Engineer: The target is an RpiB/LacA/LacB family sugar-phosphate isomerase from Eubacteriales, with this sequence: MRIAIASDRIGYVMKETIKNHLDEKNIDYYDFGCYELERCGYTEKTVKVCEAIEAGEFDRGILIDSNGVGVCIAANRYAQIYAATVGEIYSARMTRRHNNANVLCFGARITGPAVVLEAVDTWLDTPFDGGSHVLLQQQIEKVRQEFLSAGGREEGETE

The starting minibinder is: MRGGGPRGREARRALRELQAAIREINELRRHRTPETRERNRGPIEALRARALEAAAILEEYADDETRDIVEFLRQLLEVMR

The two are predicted to dock like this:
């Protein structure tokens, strides 16, 4: 398993803590940043992680910002990304079992490192249940396609 | 940090060394596989040791602002292994 990881400046220390944990588990990863102590936003880093996953370069992603919400919103703009923000272990397990989440998001100001590391382990170790949950994912994709079709026409164009 | 006296120059040199060491550790920790993890273990340990020496020098000359920066950089060094 190969993991893409990124954070903004607020998530930087948590990102490095997660990297140590992945090192101990002998899991391959690439750190897309931030690397600087100066201001660094999450949007560009989220884009790079998500694009690399969709290109097949990485299997999963981990994103950290102040509350975990911005990175999750941005990641879910990508069709092949199912991102979930978690703050406890049950959600980390269930988003794997039911949602096949391939991107896990944390808020560095919300969740402490002990819970984050346990949630990462749970997320890494929990398989997708498949079955009826595949059908639910197809319904989600149908909704996305329906909205893109409704909004995809240029203004003033006639069908 | 203090002005251009000998103590000021020593402090500025130590800060540059600390920041450079942290930057180098970041580069070595960017792409981690079994191979890079093993290859870079020694270099990272050496860089951390040099960074801690530089931090100790800075702490001798710290004003309040410098002290906050050094404490944050020490926190980073503790997690960057």
């Amino acid at each position: 398993m190969r993991i893409a990881i990124a954070s903004d400046r607020i998530g930087y220390v948590m990102k490095e803590t997660i990297k140590n944990h992945l090192d101990e588990k002998n899991i391959d990863y690439y750190d897309f940043g931030c690397y600087e102590l100066e201001r660094c936003g999450y949007t560009e880093k989220t884009v790079k992680v998500c694009e690399a996953i969709e290109a097949g370069e990485f299997d999963r992603g981990i994103l950290i910002d102040s509350n975990g919400v911005g990175v999750c919103i941005a990641a879910n703009r990508y069709a092949q990304i199912y991102a979930a923000t978690v703050g406890e272990i049950y959600s980390a397990r269930m988003t794997r079992r039911h949602n096949n989440a391939n991107v896990l998001c944390f808020g560095a100001r919300i969740t402490g490192p002990a819970v984050v590391l346990e949630a990462v382990d749970t997320w890494l170790d929990t398989p997708f249940d498949g079955g009826s949950h595949v059908l639910l994912q197809q319904q989600i994709e149908k909704v996305r396609q329906e909205f893109l079709s409704a909004g995809g026409r240029e203004e003033g164009e006639t069908e | 940090m203090r002005g251009g006296g000998p103590r000021g120059r020593e402090a500025r040199r130590a800060l540059r060394e600390l920041q450079a060491a942290i930057r180098e550790i970041n580069e070595l920790r960017r792409h981690r596989t079994p191979e890079t993890r093993e290859r870079n273990r020694g270099p990272i340990e050496a860089l951390r040791a040099r960074a801690l020496e530089a931090a100790a020098i800075l702490e001798e000359y710290a004003d309040d602002e410098t002290r906050d920066i050094v404490e944050f950089l020490r926190q980073l060094l503790e997690v960057m292994r």

Analyst: All structures and binding effects here are computed estimates that only experiments could confirm.

Engineer: The first trial is F72M, in the binder's third helix, where the phenylalanine rests against target L37. What happens?

Analyst: Predicted affinity is about the same. Methionine lies against target V13 instead, so one hydrophobic contact seems to substitute for another. The starting design remains the parent sequence.

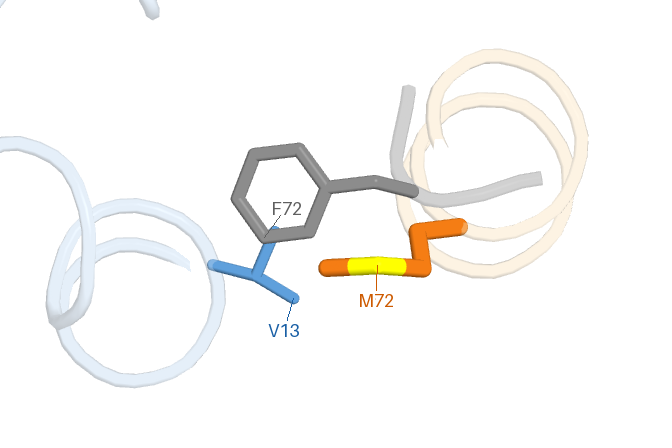
F72M near target V13, with the old binder laid onto the new pose, the old side chain gray, the new one orange and target residues blue. Only one of the repeated predictions is pictured each time, with dashes for its possible hydrogen bonds; the text follows the consensus of the predictions, so the two can differ.

Engineer: What about M80V? That methionine, in the binder's tail, only grazes target Y12 and E16.

Analyst: Computed binding holds level, and the mutation is not kept. Valine settles against target E16, but that contact apparently adds little.

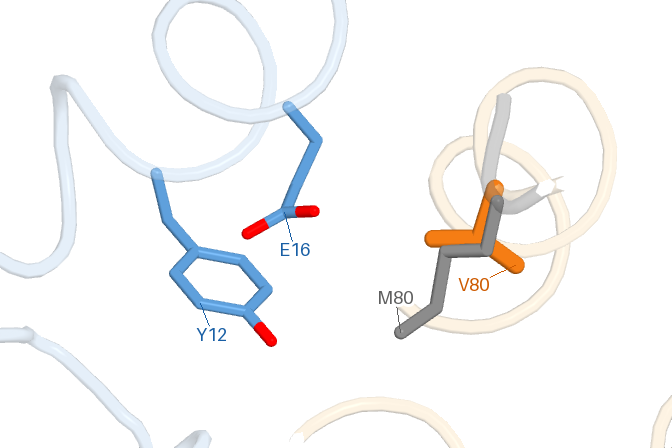
M80V with target Y12 and E16.

Engineer: Next is L76D, in the third helix, replacing a leucine that leans on target Y12.

Analyst: It is expected to hurt, so the parent sequence stays. The variant cannot be placed reliably on the target, which leaves no contacts to read. Pressing a charged carboxylate against an aromatic ring probably costs water contacts and returns little.

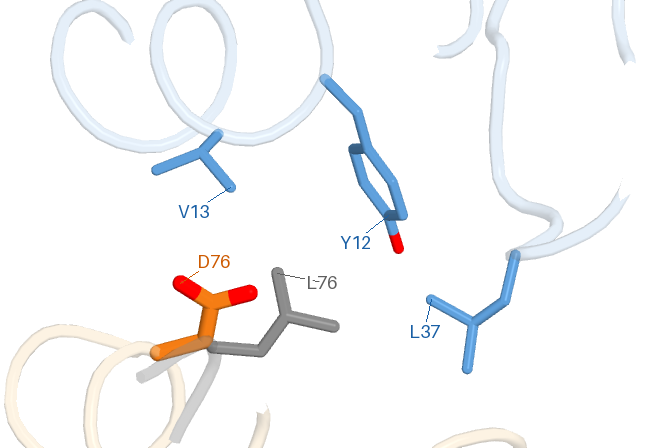
L76D laid onto the earlier design's pose, with target Y12, V13 and L37.

Engineer: And L73D, a turn earlier in that helix, where the leucine touches target L37?

Analyst: The predicted effect is neutral, and it is not carried forward. Aspartate hardly reaches target L37, while binder L76 picks up target V13. The leucine at 73 seems much more dispensable than the one at 76.

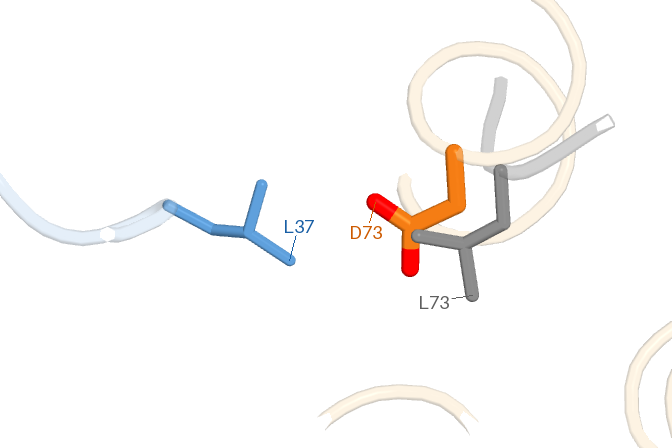
L73D with target L37.

Engineer: R32K is in the loop after the binder's first helix. The arginine forms a salt bridge with target D23, and both lies against target Y29 and hydrogen-bonds to it backbone to backbone.

Analyst: The variant ties with the parent sequence by the score and is set aside. Lysine preserves those interactions, which suggests that either long, positive side chain can serve here.

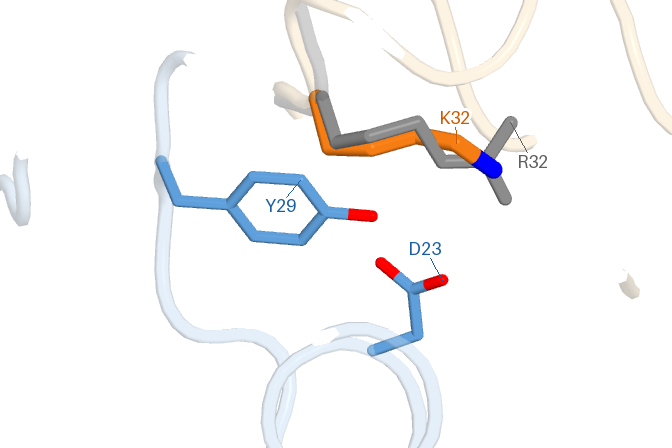
R32K with target D23 and Y29.

Engineer: How does R29E fare? This first-helix arginine makes a salt bridge with target E16 and hydrogen-bonds to the E16 backbone and N20. It also sits near the like charge of target K19, to which its backbone hydrogen-bonds.

Analyst: Predicted affinity is far lower, and the mutation is dropped. No dependable binding mode emerges. Glutamate would face the negative charge of target E16 and cannot donate arginine's side-chain hydrogen bonds, which likely outweighs any attraction to target K19.

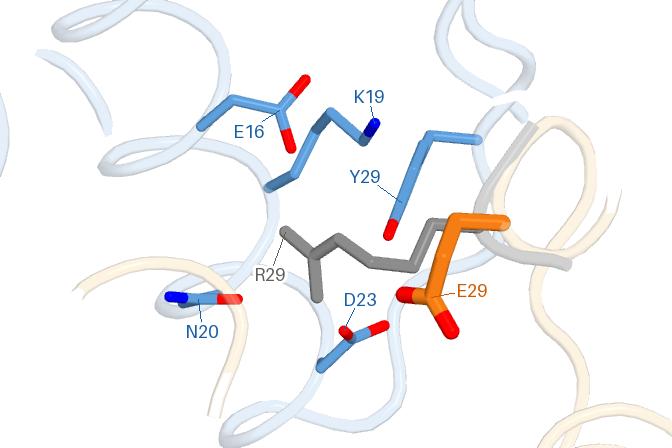
R29E with target E16, K19, N20, D23 and Y29.

Engineer: Now take L73I/M80A. Binder L73 contacts target L37, and binder M80 brushes target Y12 and E16.

Analyst: Computed binding goes down, so neither is kept. The modelled placement is uncertain. Isoleucine branches close to the backbone and might fit the helix awkwardly, and alanine removes most of a side chain, but the two effects cannot be separated.

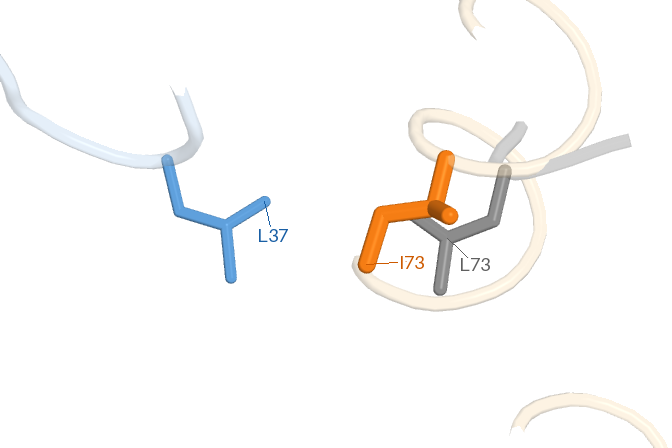
L73I with target L37.

Engineer: What does H31Y do? The histidine, in the loop after the binder's first helix, lies against target Y30.

Analyst: It is expected to help, and this variant becomes the parent sequence. Tyrosine keeps the contact with target Y30, and its larger ring may cover that residue better. Elsewhere, binder I22 now meets target L37 and binder M80 meets target E16, so a small shift in seating could contribute too.

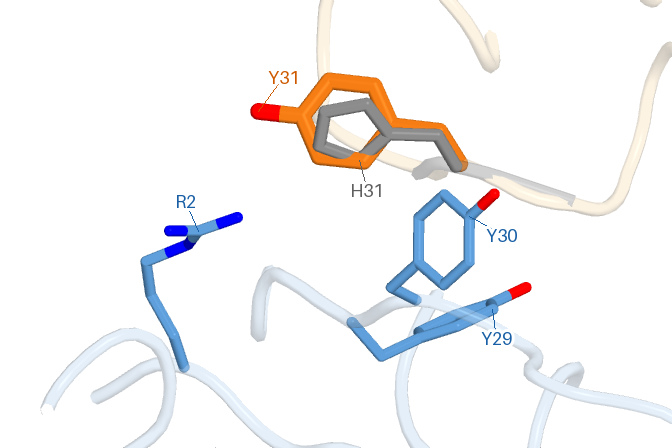
H31Y with target R2, Y29 and Y30.

Engineer: Next door is R30F, at the end of the first helix. The arginine rests on target Y30, D31 and Y35, with a backbone hydrogen bond to D31. In the starting design it also hydrogen-bonds to Y35.

Analyst: That variant is inferior by the score and is discarded. Phenylalanine retains the backbone bond and touches both target tyrosines, but loses the packing against target D31 and offers no polar side-chain group. This partly acidic patch probably prefers arginine's combination of a long nonpolar stem and a charged tip.

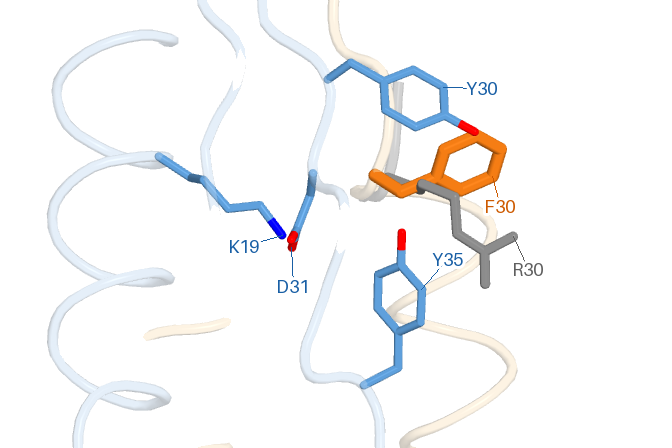
R30F with target K19, Y30, D31 and Y35.

Engineer: Then comes L76D on the current parent sequence, where the leucine touches both target Y12 and V13.

Analyst: The predicted effect is strongly negative, and leucine stays. Again the binder finds no reliable position. With the same direction of change in both backgrounds, this patch appears to need a nonpolar partner.

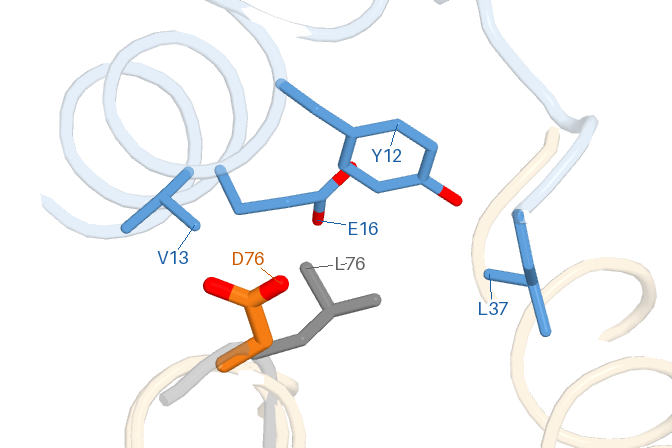
L76D laid onto the earlier design's pose, with target Y12, V13, E16 and L37.

Engineer: What about E10I/R37A? Binder E10, in the first helix, has no lasting contact with the target. Binder R37, in the second, lies against target D23 and hydrogen-bonds to target N26.

Analyst: Predicted affinity is higher, and both mutations enter the parent sequence. Isoleucine also stays clear of the target, and alanine only skims target D23. Binder R32 gains packing and a hydrogen bond with target N26, plus a salt bridge with target D28, while the contacts gained by binder I22 and M80 lapse. Removing a neighboring arginine may give binder R32 room, but neither mutation appears alone, so neither can take the credit.

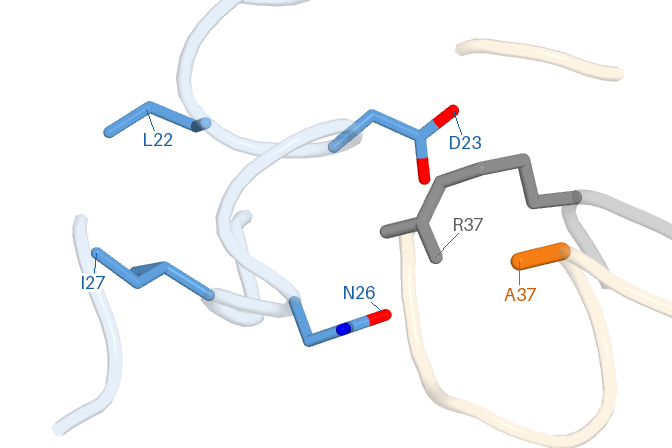
R37A with target L22, D23, N26 and I27.

Engineer: R29N puts a neutral side chain in the first helix. The arginine still bonds to target E16 and N20, and through its backbone to target K19 and Y29.

Analyst: Computed binding goes down sharply, so the parent sequence is unchanged. Asparagine makes only a glancing contact with target Y29, and the bonds to target E16 and N20 vanish. Binder R32 also lets go of target N26. Avoiding a negative charge is evidently not enough: the position seems to need arginine's reach and positive charge.

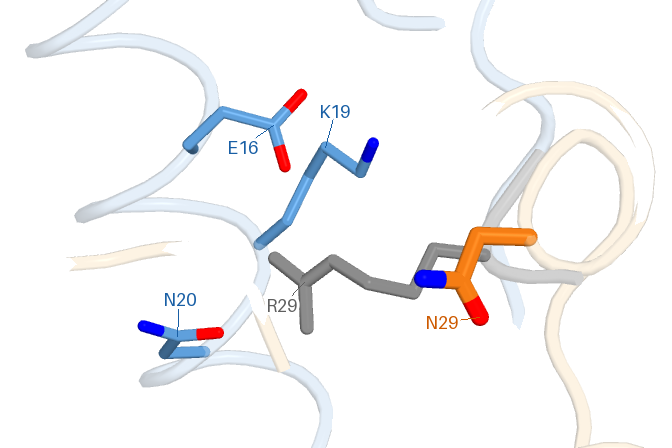
R29N with target E16, K19 and N20.

Engineer: And R29D/L76Y? That replaces the same arginine, with its bonds to target E16 and N20, along with the third-helix leucine resting on target Y12.

Analyst: The pair is expected to hurt badly and is not kept. There is no trustworthy model of the complex. A short acidic residue at binder position 29 could account for that, given the other substitutions there, so the effect of tyrosine at 76 remains unknown.

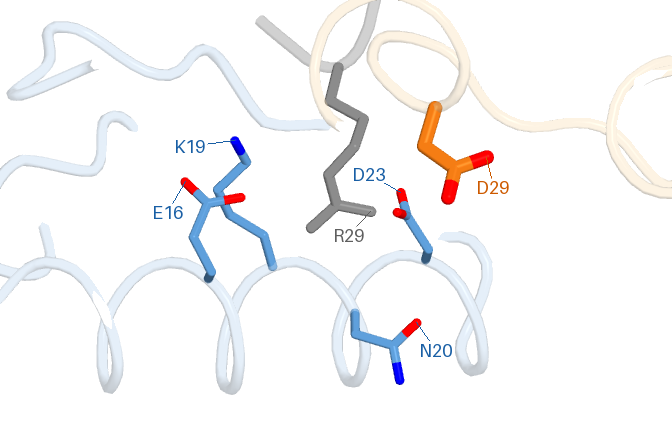
R29D with target E16, K19, N20 and D23.

Engineer: R81N changes the binder's C-terminal residue, which forms a salt bridge with target E24. What is the result?

Analyst: Predicted affinity is lower, and arginine stays. Asparagine gives up the bridge and lies against target N20. Binder R29 gains a salt bridge with target D23 but loses its hydrogen bonds to the target's E16 backbone and N20, and binder V79 loses its backbone bond to that same N20. The change at the tail seems to disturb the nearby polar network.

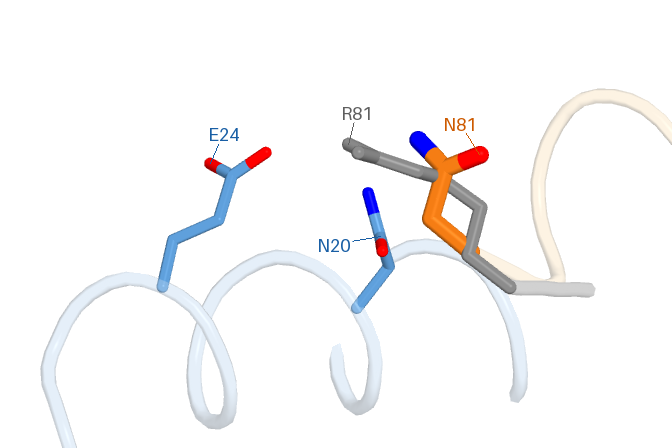
R81N with target N20 and E24.

Engineer: How does R81Q compare, with a longer amide replacing that partner of target E24?

Analyst: It too is inferior to the parent sequence by the score, and is left out. Glutamine scarcely meets target N20. Binder R29 again pairs with target D23, this time without losing its hydrogen bonds. Both amides lack the bridge to target E24, making the lost positive charge the likeliest shared cause.

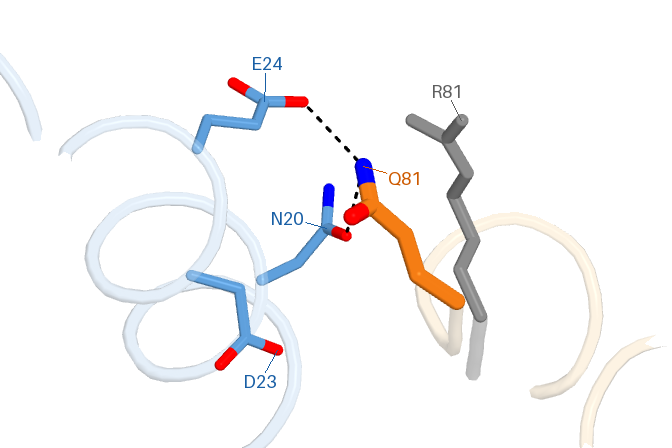
R81Q with target N20, D23 and E24.

Engineer: What happens with L73A, at the third-helix leucine that touches target L37?

Analyst: Computed binding goes up by a large margin, and the mutation is kept. Alanine still contacts target L37. Binder I22 returns to that leucine, binder Q19 hydrogen-bonds to target E38, and binder R32 lies against target D23. A small, helix-friendly side chain may let the helices settle closer to the target's loop. That would fit the other variants: isoleucine stays bulky, while aspartate is smaller than leucine but brings a charge.

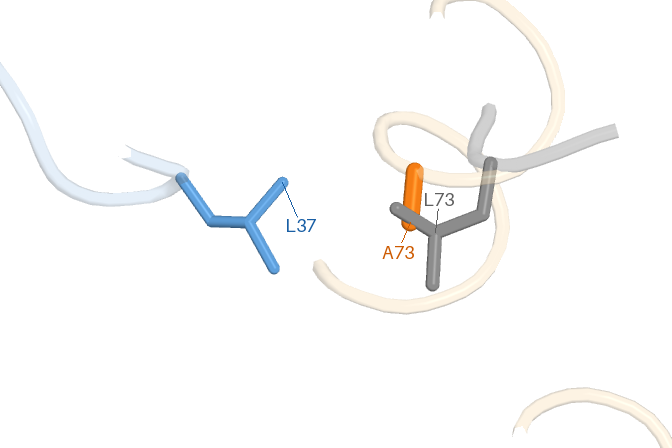
L73A with target L37.

Engineer: Which design is best overall?

Analyst: This last one, carrying E10I/H31Y/R37A/L73A. Its predicted affinity is far higher than the starting design's, and its interface is modelled with confidence. Its sequence is: MRGGGPRGRIARRALRELQAAIREINELRRYRTPETAERNRGPIEALRARALEAAAILEEYADDETRDIVEFARQLLEVMR

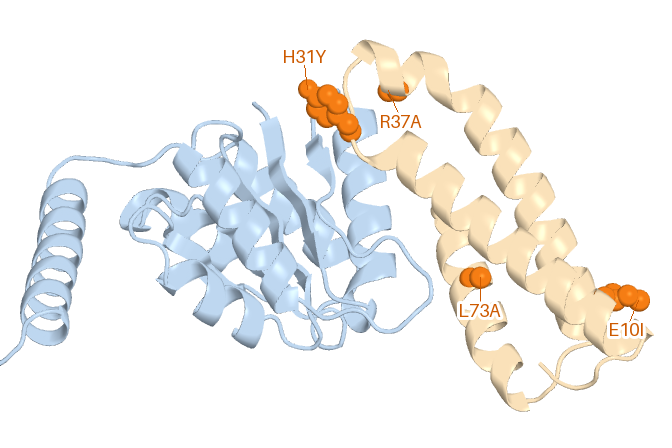
The final complex, with the target pale blue, the binder pale orange and side chains that differ from the start shown as orange spheres.

Engineer: So what does this target want from a binder?

Analyst: The predictions favor a set of positive side chains next to a nonpolar patch. On the polar side, they call for arginine at binder 29 to reach target E16 and N20, and arginine over phenylalanine at 30, against target Y30, D31 and Y35. Arginine or lysine suits 32 beside target D23, and tyrosine suits 31 against target Y30. The backbones of binder 30 and 32 pair with the target's strand. Arginine at 81 is also preferred to an amide, although its bridge to target E24 is not a steady feature of the final model.

On the nonpolar side, they favor leucine at binder 76 against target Y12 and V13, phenylalanine or methionine at 72, and a small alanine at 73 beside target L37. Alanine at 37 is supported only together with isoleucine at 10. The main things they argue against are an acidic or short polar residue at 29, an acid at 76, and needless bulk at 73.